# Designing a minibinder against a RING-type E3 ubiquitin transferase

The target is a RING-type E3 ubiquitin transferase from Pentapetalae.

Target sequence: MAPLLSAAEQAEQLKQDGINYFQKNRFAAAIDAYTEAITLCPNVPIYWTNRALCHRKRDDWTRVEEDCRRAIQ

Starting binder: MEEEEEDEGRTPEEVKKEIKKLKRFKRVYIELIEYLKPMLARAKRSGNKQAAADAEWAIKQLKKEVKETEKEIKRAKRLLKRLEKKQ

The predicted pose of the binder on its target:
């Protein structure tokens, strides 16, 4: 069952996990989920955008800018 | 008390740099919002409901960040005025 998910499907599930963690204010966990989604599918702007939003909640301004730039790339 | 600042270890020059940085981030958020709007429109036209929901959520969060950053700039400008007045 789980091993049958494509990389794109796994990345989308991780993105959803990240959103759920974000809504619970678990920003470190959300970052980990988005980072794994990015590893699987690095060309999805939403993953970078959402990770930037997490870094903002942690006041990590350098990483906010990095991820915003990557989202637009 | 109110907004009386207990932390006055910063110089006016440091606060000016913070304001400049905050304005830079506000611009970055706006650029990203403008990038995501056409992506949202394409997702809606193609019937990709998940991509549209993702883009809508992200744009909403970024707009919240723009507003929060504007508040931070306002607070920093007030602090700067107080620090320059203390001199």
């Amino acid at each position: 069952m789980a091993p049958l998910l494509s990389a794109a499907e796994q990345a989308e599930q991780l993105k959803q996990d990240g959103i759920n963690y974000f809504q619970k204010n678990r920003f470190a966990a959300a970052i980990d989920a988005y980072t794994e989604a990015i590893t699987l599918c690095p060309n999805v702007p939403i993953y970078w955008t959402n990770r930037a939003l997490c870094h903002r909640k942690r006041d990590d301004w350098t990483r906010v800018e990095e991820d915003c730039r990557r989202a637009i790339q | 008390m109110e907004e009386e600042e207990e932390d006055e270890g910063r110089t006016p020059e440091e606060v000016k740099k913070e304001i400049k940085k905050l304005k830079r981030f506000k611009r970055v958020y706006i650029e990203l919002i403008e990038y995501l709007k056409p992506m949202l429109a394409r997702a809606k036209r193609s019937g990709n409901k998940q991509a549209a929901a993702d883009a809508e959520w992200a744009i909403k969060q970024l707009k919240k960040e723009v507003k929060e950053t504007e508040k931070e700039i306002k607070r920093a400008k007030r602090l700067l005025k107080r620090l320059e007045k203390k001199q």

All structures and binding outcomes here are computed from models of the target–binder complex, not measured.

## Variant 1

Q: What follows from Leu36→Phe in the binder's first helix and Gln61→Asn in its second?

A: Predicted affinity falls, so the starting binder remains the parent, the design to beat. Phe36 presses against target Pro45, Ile46 and Thr49, where leucine made little contact, and Asn61 still meets target Leu53. Among other shifts, binder Leu32 loses target Thr49, so the ring may displace its neighbor.

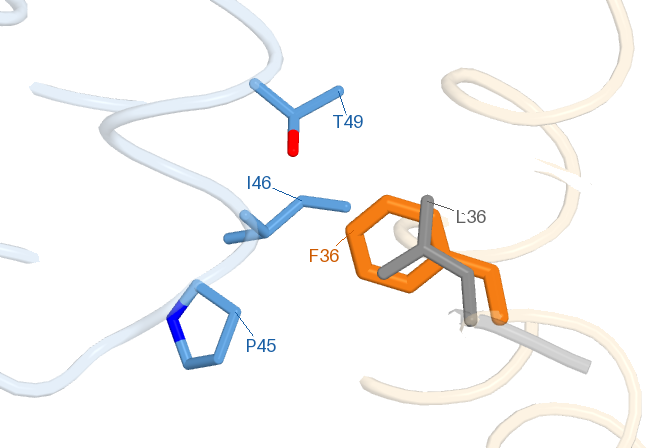
Leu36→Phe, with the old side chain gray, the new one orange, and target Pro45, Ile46 and Thr49 blue. Throughout, dashed lines are the polar contacts of just the one model drawn; the text counts only contacts that most of the models share.

## Variant 2

Q: How do Leu22→Tyr in helix 1 and Gln50→Trp in helix 2 fare?

A: Predicted affinity is about the same, and the parent stays. Tyr22 gains contact with target Trp61, while Trp50 gives up glutamine's faint contacts with target Glu12, Lys15 and Gln16. A larger side chain does not necessarily reach the target.

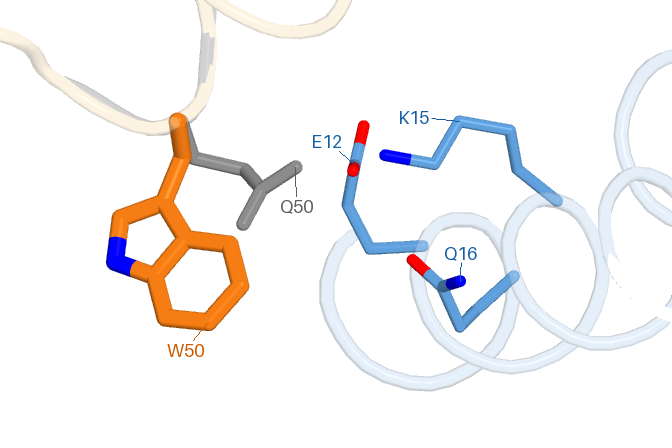
Gln50→Trp with target Glu12, Lys15 and Gln16.

## Variant 3

Q: What do Arg24→Glu and Tyr35→His, both in helix 1, do?

A: Predicted affinity is lower, and neither is kept. Arg24's salt bridge to target Glu65 gives way to neighboring negative charges, a plausible cause. His35 retains target Ile72 and hydrogen-bonds to the backbone there and at Ala71, but loses tyrosine's packing against target Pro45.

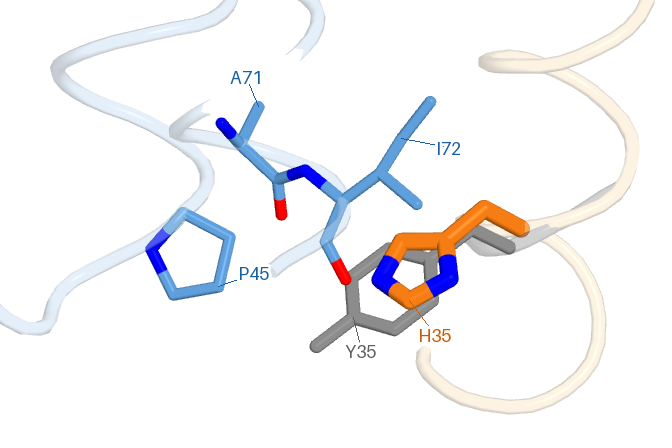
Tyr35→His with target Pro45, Ala71 and Ile72.

## Variant 4

Q: What happens with Leu32→Ala and Leu36→Ile, a turn apart in helix 1?

A: Predicted affinity falls sharply, so the parent stands. Leu32 nestles among target Thr49, Cys68, Ala71 and Ile72, whereas alanine only grazes that patch. Ile36 settles on target Thr49, and binder Met39 loses target Ile46. Lost hydrophobic packing at position 32 is the likeliest cost.

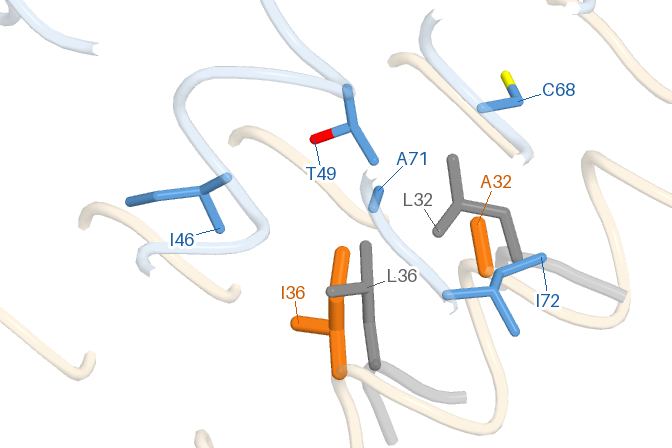
Leu32→Ala and Leu36→Ile with target Ile46, Thr49, Cys68, Ala71 and Ile72.

## Variant 5

Q: How do Gln61→Arg and Glu65→Gln in helix 2 compare with the parent?

A: Predicted affinity hardly moves, and neither is adopted. Arg61 keeps target Leu53 and adds Phe22. Gln65 still lies against target Arg56 but cannot form glutamate's salt bridge. Either that bridge is dispensable or Arg61 compensates.

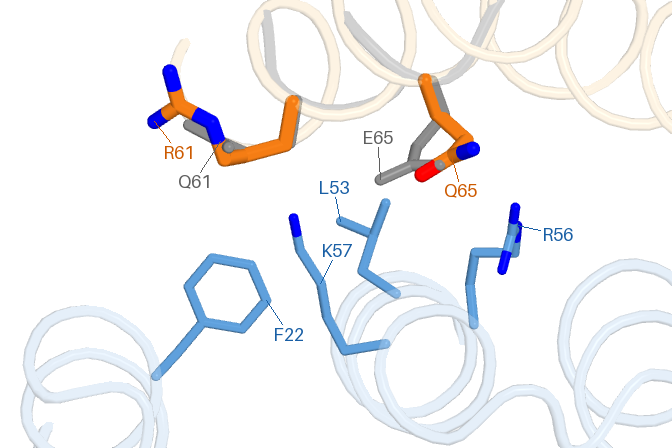
Glu65→Gln and Gln61→Arg with target Phe22, Leu53, Arg56 and Lys57.

## Variant 6

Q: What is the effect of Asp54→Leu and Ala58→Val in helix 2?

A: Predicted affinity is far lower, and both are discarded. In the parent, Asp54 forms a salt bridge with target Lys15, and Ala58 brushes target Ile46, Thr49 and Asn50. The variant cannot be placed reliably on the target, so lost charge pairing and crowding by valine are only conjectures.

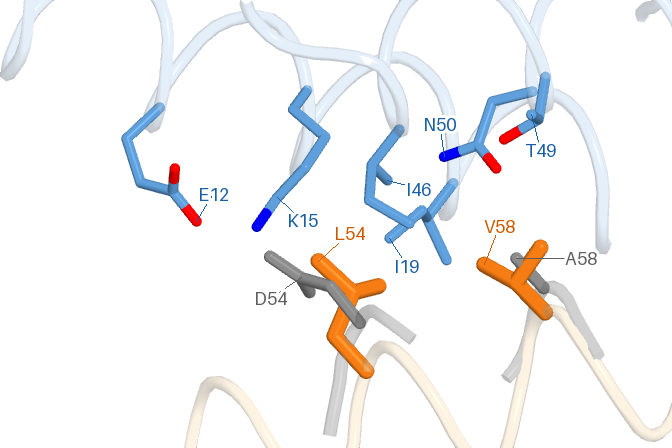
Asp54→Leu and Ala58→Val with target Lys15, Ile46, Thr49 and Asn50.

## Variant 7

Q: What comes of Glu2→Gly in the N-terminal loop and Tyr29→Phe in helix 1?

A: Predicted affinity rises, and this variant becomes the parent. Phe29 keeps tyrosine's contacts with target Val64 and Cys68 and adds Arg56 and Trp61. Position 2 has no lasting target contact either way, which suggests that the gain comes from removing a hydroxyl that is costly to bury.

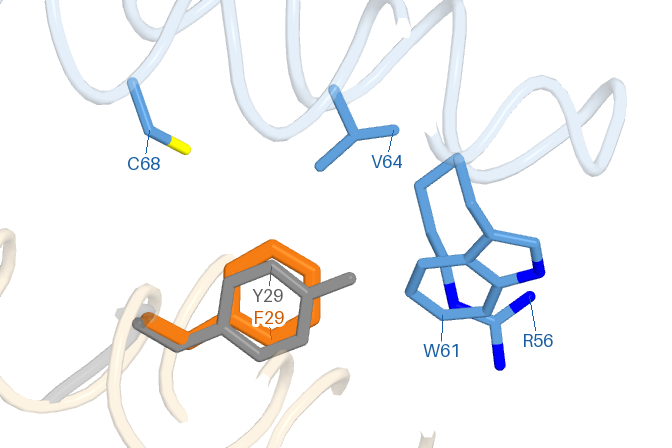
Tyr29→Phe with target Arg56, Trp61, Val64 and Cys68.

## Variant 8

Q: How does the parent respond to Leu36→Thr in helix 1 and Leu62→Val in helix 2?

A: Predicted affinity falls, and both leucines stay. Thr36 only skims target Ile46, Val62 still meets target Leu53, and binder Leu32 loses target Cys68. The smaller side chains may support the surrounding packing less well.

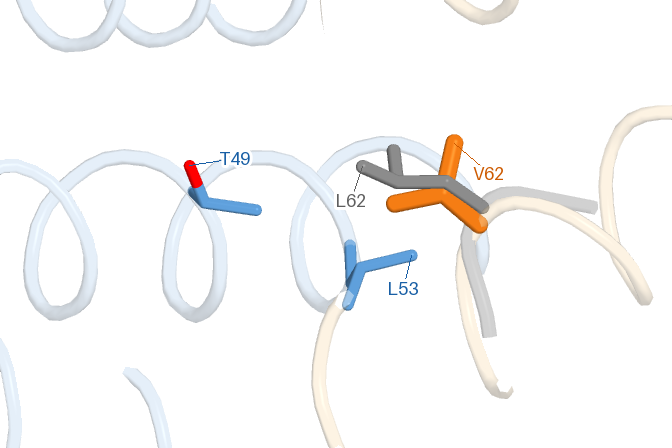
Leu62→Val with target Thr49 and Leu53.

## Variant 9

Q: What if Leu32→Phe is paired with Glu65→Ser?

A: The pair has lower predicted affinity and is dropped. Phe32 reaches target Ala52, Asp67 and Ala71 but leaves Ile72, while binder Phe29 loses target Trp61 and Cys68, perhaps through crowding. Ser65 forfeits salt bridges to target Arg56 and Lys57. Either mutation could be responsible.

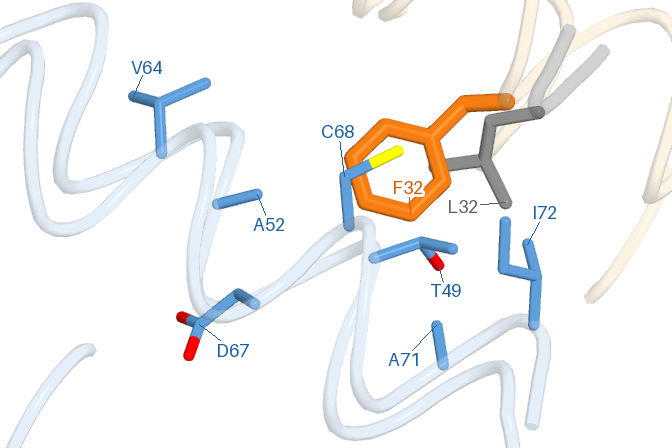
Leu32→Phe with target Thr49, Ala52, Asp67, Cys68, Ala71 and Ile72.

## Variant 10

Q: Where do Phe25→His and Phe29→Ser in helix 1 lead?

A: Predicted affinity falls steeply, leaving the parent in place. His25 preserves contact with target Trp61, but Ser29 loses target Arg56, Trp61, Val64 and Cys68. A small polar side chain probably leaves this largely hydrophobic surface uncovered.

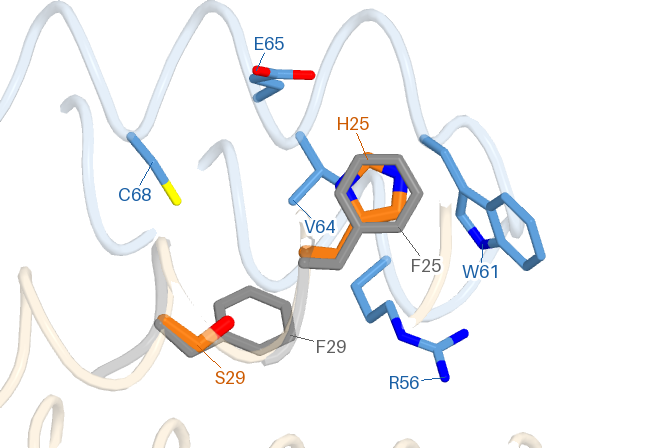
Phe29→Ser and Phe25→His with target Arg56, Trp61, Val64 and Cys68.

## Variant 11

Q: What results from Ala55→Glu and Glu72→Met in helix 2?

A: Predicted affinity is essentially unchanged, as is the choice of parent. Met72 trades a salt bridge with target Arg56 for packing against target Trp61, possibly an even exchange. Position 55 still only grazes target Ile46, which binder Asp54 no longer contacts.

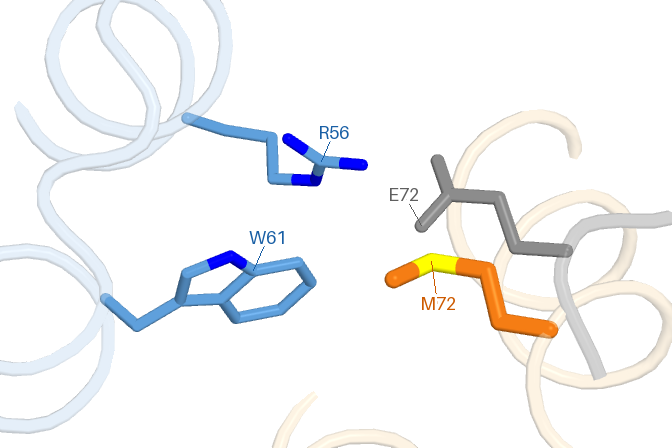
Glu72→Met with target Arg56 and Trp61.

## Variant 12

Q: How does Phe25→Ala perform alongside Ala55→Ser?

A: Predicted affinity stays about level, and the parent is retained. Even alanine reaches target Trp61, while Ser55 remains marginal at target Ile46. Binder Phe29 loses target Trp61, but binder Leu22 picks it up and binder Val28 gains target Glu65. Position 25 seems not to need a ring.

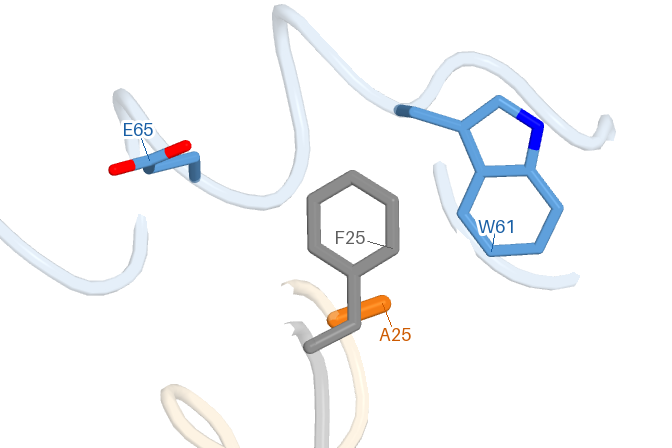
Phe25→Ala with target Trp61 and Glu65.

## Variant 13

Q: What happens when helix 1 carries Phe25→Val and Val28→Leu?

A: Predicted affinity is higher, making this the new parent. Val25 keeps target Trp61 and adds Val64, while the longer Leu28 keeps target Cys68 and adds Glu65. Binder Lys21 and Leu22 now meet target Trp61, and binder Phe29 exchanges that contact for target Leu53. Redistributing bulk may improve the fit, although binder Glu65 loses its salt bridge to target Arg56.

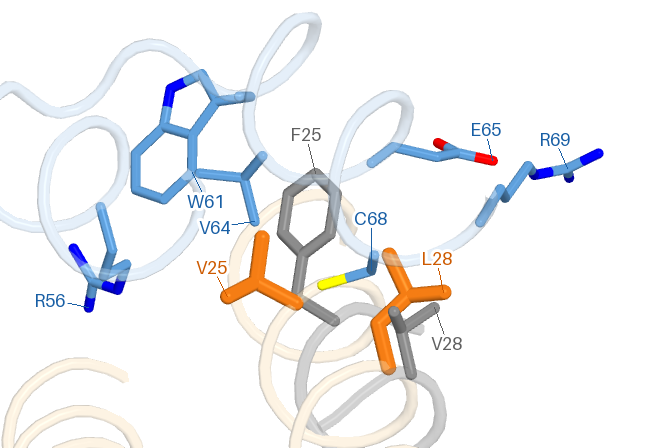
Phe25→Val and Val28→Leu with target Trp61, Val64, Glu65 and Cys68.

## Variant 14

Q: What do Phe29→Tyr and Leu62→Met do together?

A: Predicted affinity is much lower, and neither carries forward. Tyr29 loses target Arg56, as does the hydrogen bond from binder Thr69, while Met62 keeps target Thr49 and Leu53. A penalty for the hydroxyl would agree with variant 7, though flexible methionine may contribute.

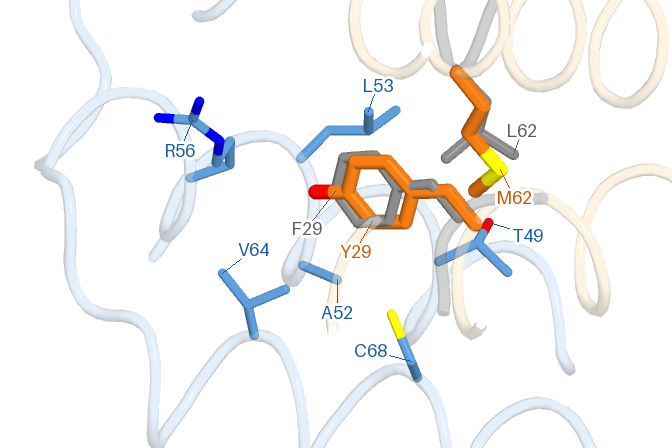
Phe29→Tyr and Leu62→Met with target Thr49, Leu53, Arg56, Val64 and Cys68.

## Variant 15

Q: How do Leu22→Lys and Tyr35→Lys compare with the parent?

A: Predicted affinity is similar, so the parent remains. Lys22 still rests on target Trp61. Lys35 keeps target Pro45 and Ile72 and hydrogen-bonds to the backbone of target Ala71, Ile72 and Gln73. Lysine's long hydrocarbon stem apparently stands in for the earlier packing.

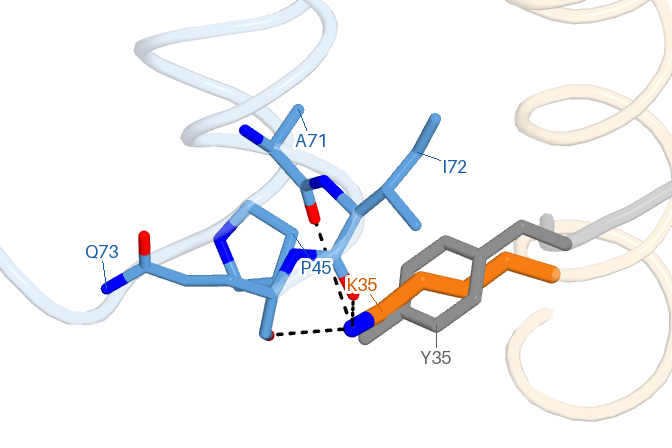
Tyr35→Lys with target Pro45, Ala71, Ile72 and Gln73.

## Variant 16

Q: What follows from Asp54→Phe and Glu65→Ala?

A: Predicted affinity falls a long way, and both are rejected. Phe54 lies against target Lys15 and Ile19 but loses the salt bridge to Lys15. Ala65 gives up packing against target Arg56 and a salt bridge with Lys57. Leaving these positive side chains with fewer partners plausibly explains the fall.

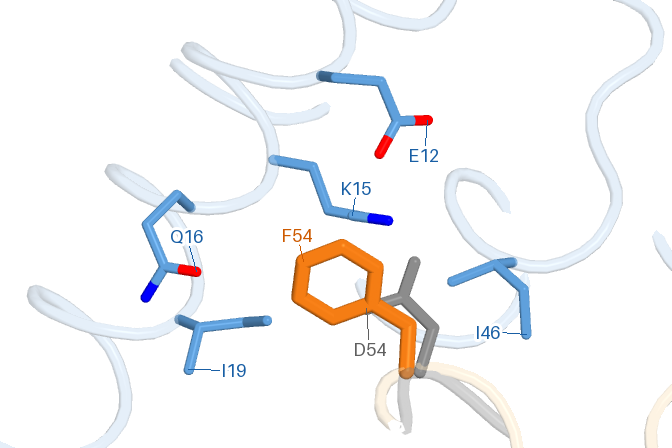
Asp54→Phe with target Glu12, Lys15, Gln16, Ile19 and Ile46.

## What this target wants from a binder

The best design is variant 13, carrying Glu2→Gly, Phe25→Val, Val28→Leu and Tyr29→Phe. Its predicted affinity is far higher than the starting binder's, and its interface is modeled with confidence.

Final binder: MGEEEEDEGRTPEEVKKEIKKLKRVKRLFIELIEYLKPMLARAKRSGNKQAAADAEWAIKQLKKEVKETEKEIKRAKRLLKRLEKKQ

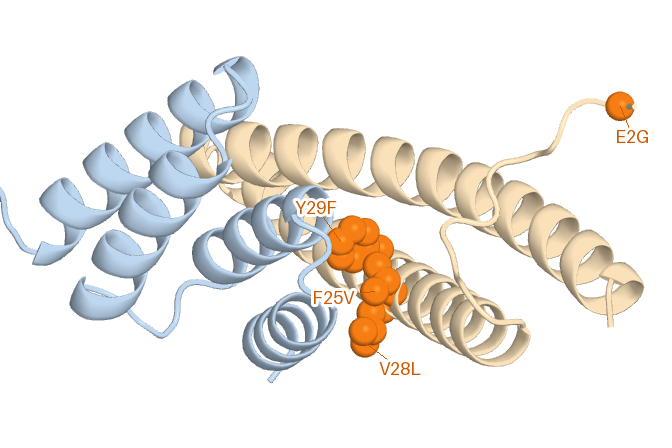
The final complex, with the target pale blue, the binder pale orange and the mutated side chains as orange spheres.

On binder helix 1, the predictions favor hydrophobic side chains of matched size: Phe29 against target Leu53, Arg56, Val64 and Cys68, and Leu32 against target Thr49, Cys68 and Ile72. Binder Val25 and Leu28 extend this surface over target Trp61 and Glu65. Binder Arg24 supplies a positive partner for that glutamate, while positions 22 and 35 tolerate lysine.

On helix 2, they favor Asp54 opposite target Lys15, Leu62 against target Thr49 and Leu53, and a long polar side chain at position 65 along target Arg56. Binder Trp57 covers target Ile19, Phe22 and Asn50, though no variant tests it.

Because the mutations come in pairs, these individual preferences are inferences. With that caution, the predictions argue against serine or tyrosine at binder position 29, alanine or phenylalanine at 32, phenylalanine or threonine at 36, a negative charge at 24, hydrophobic residues at 54, and short side chains at 65.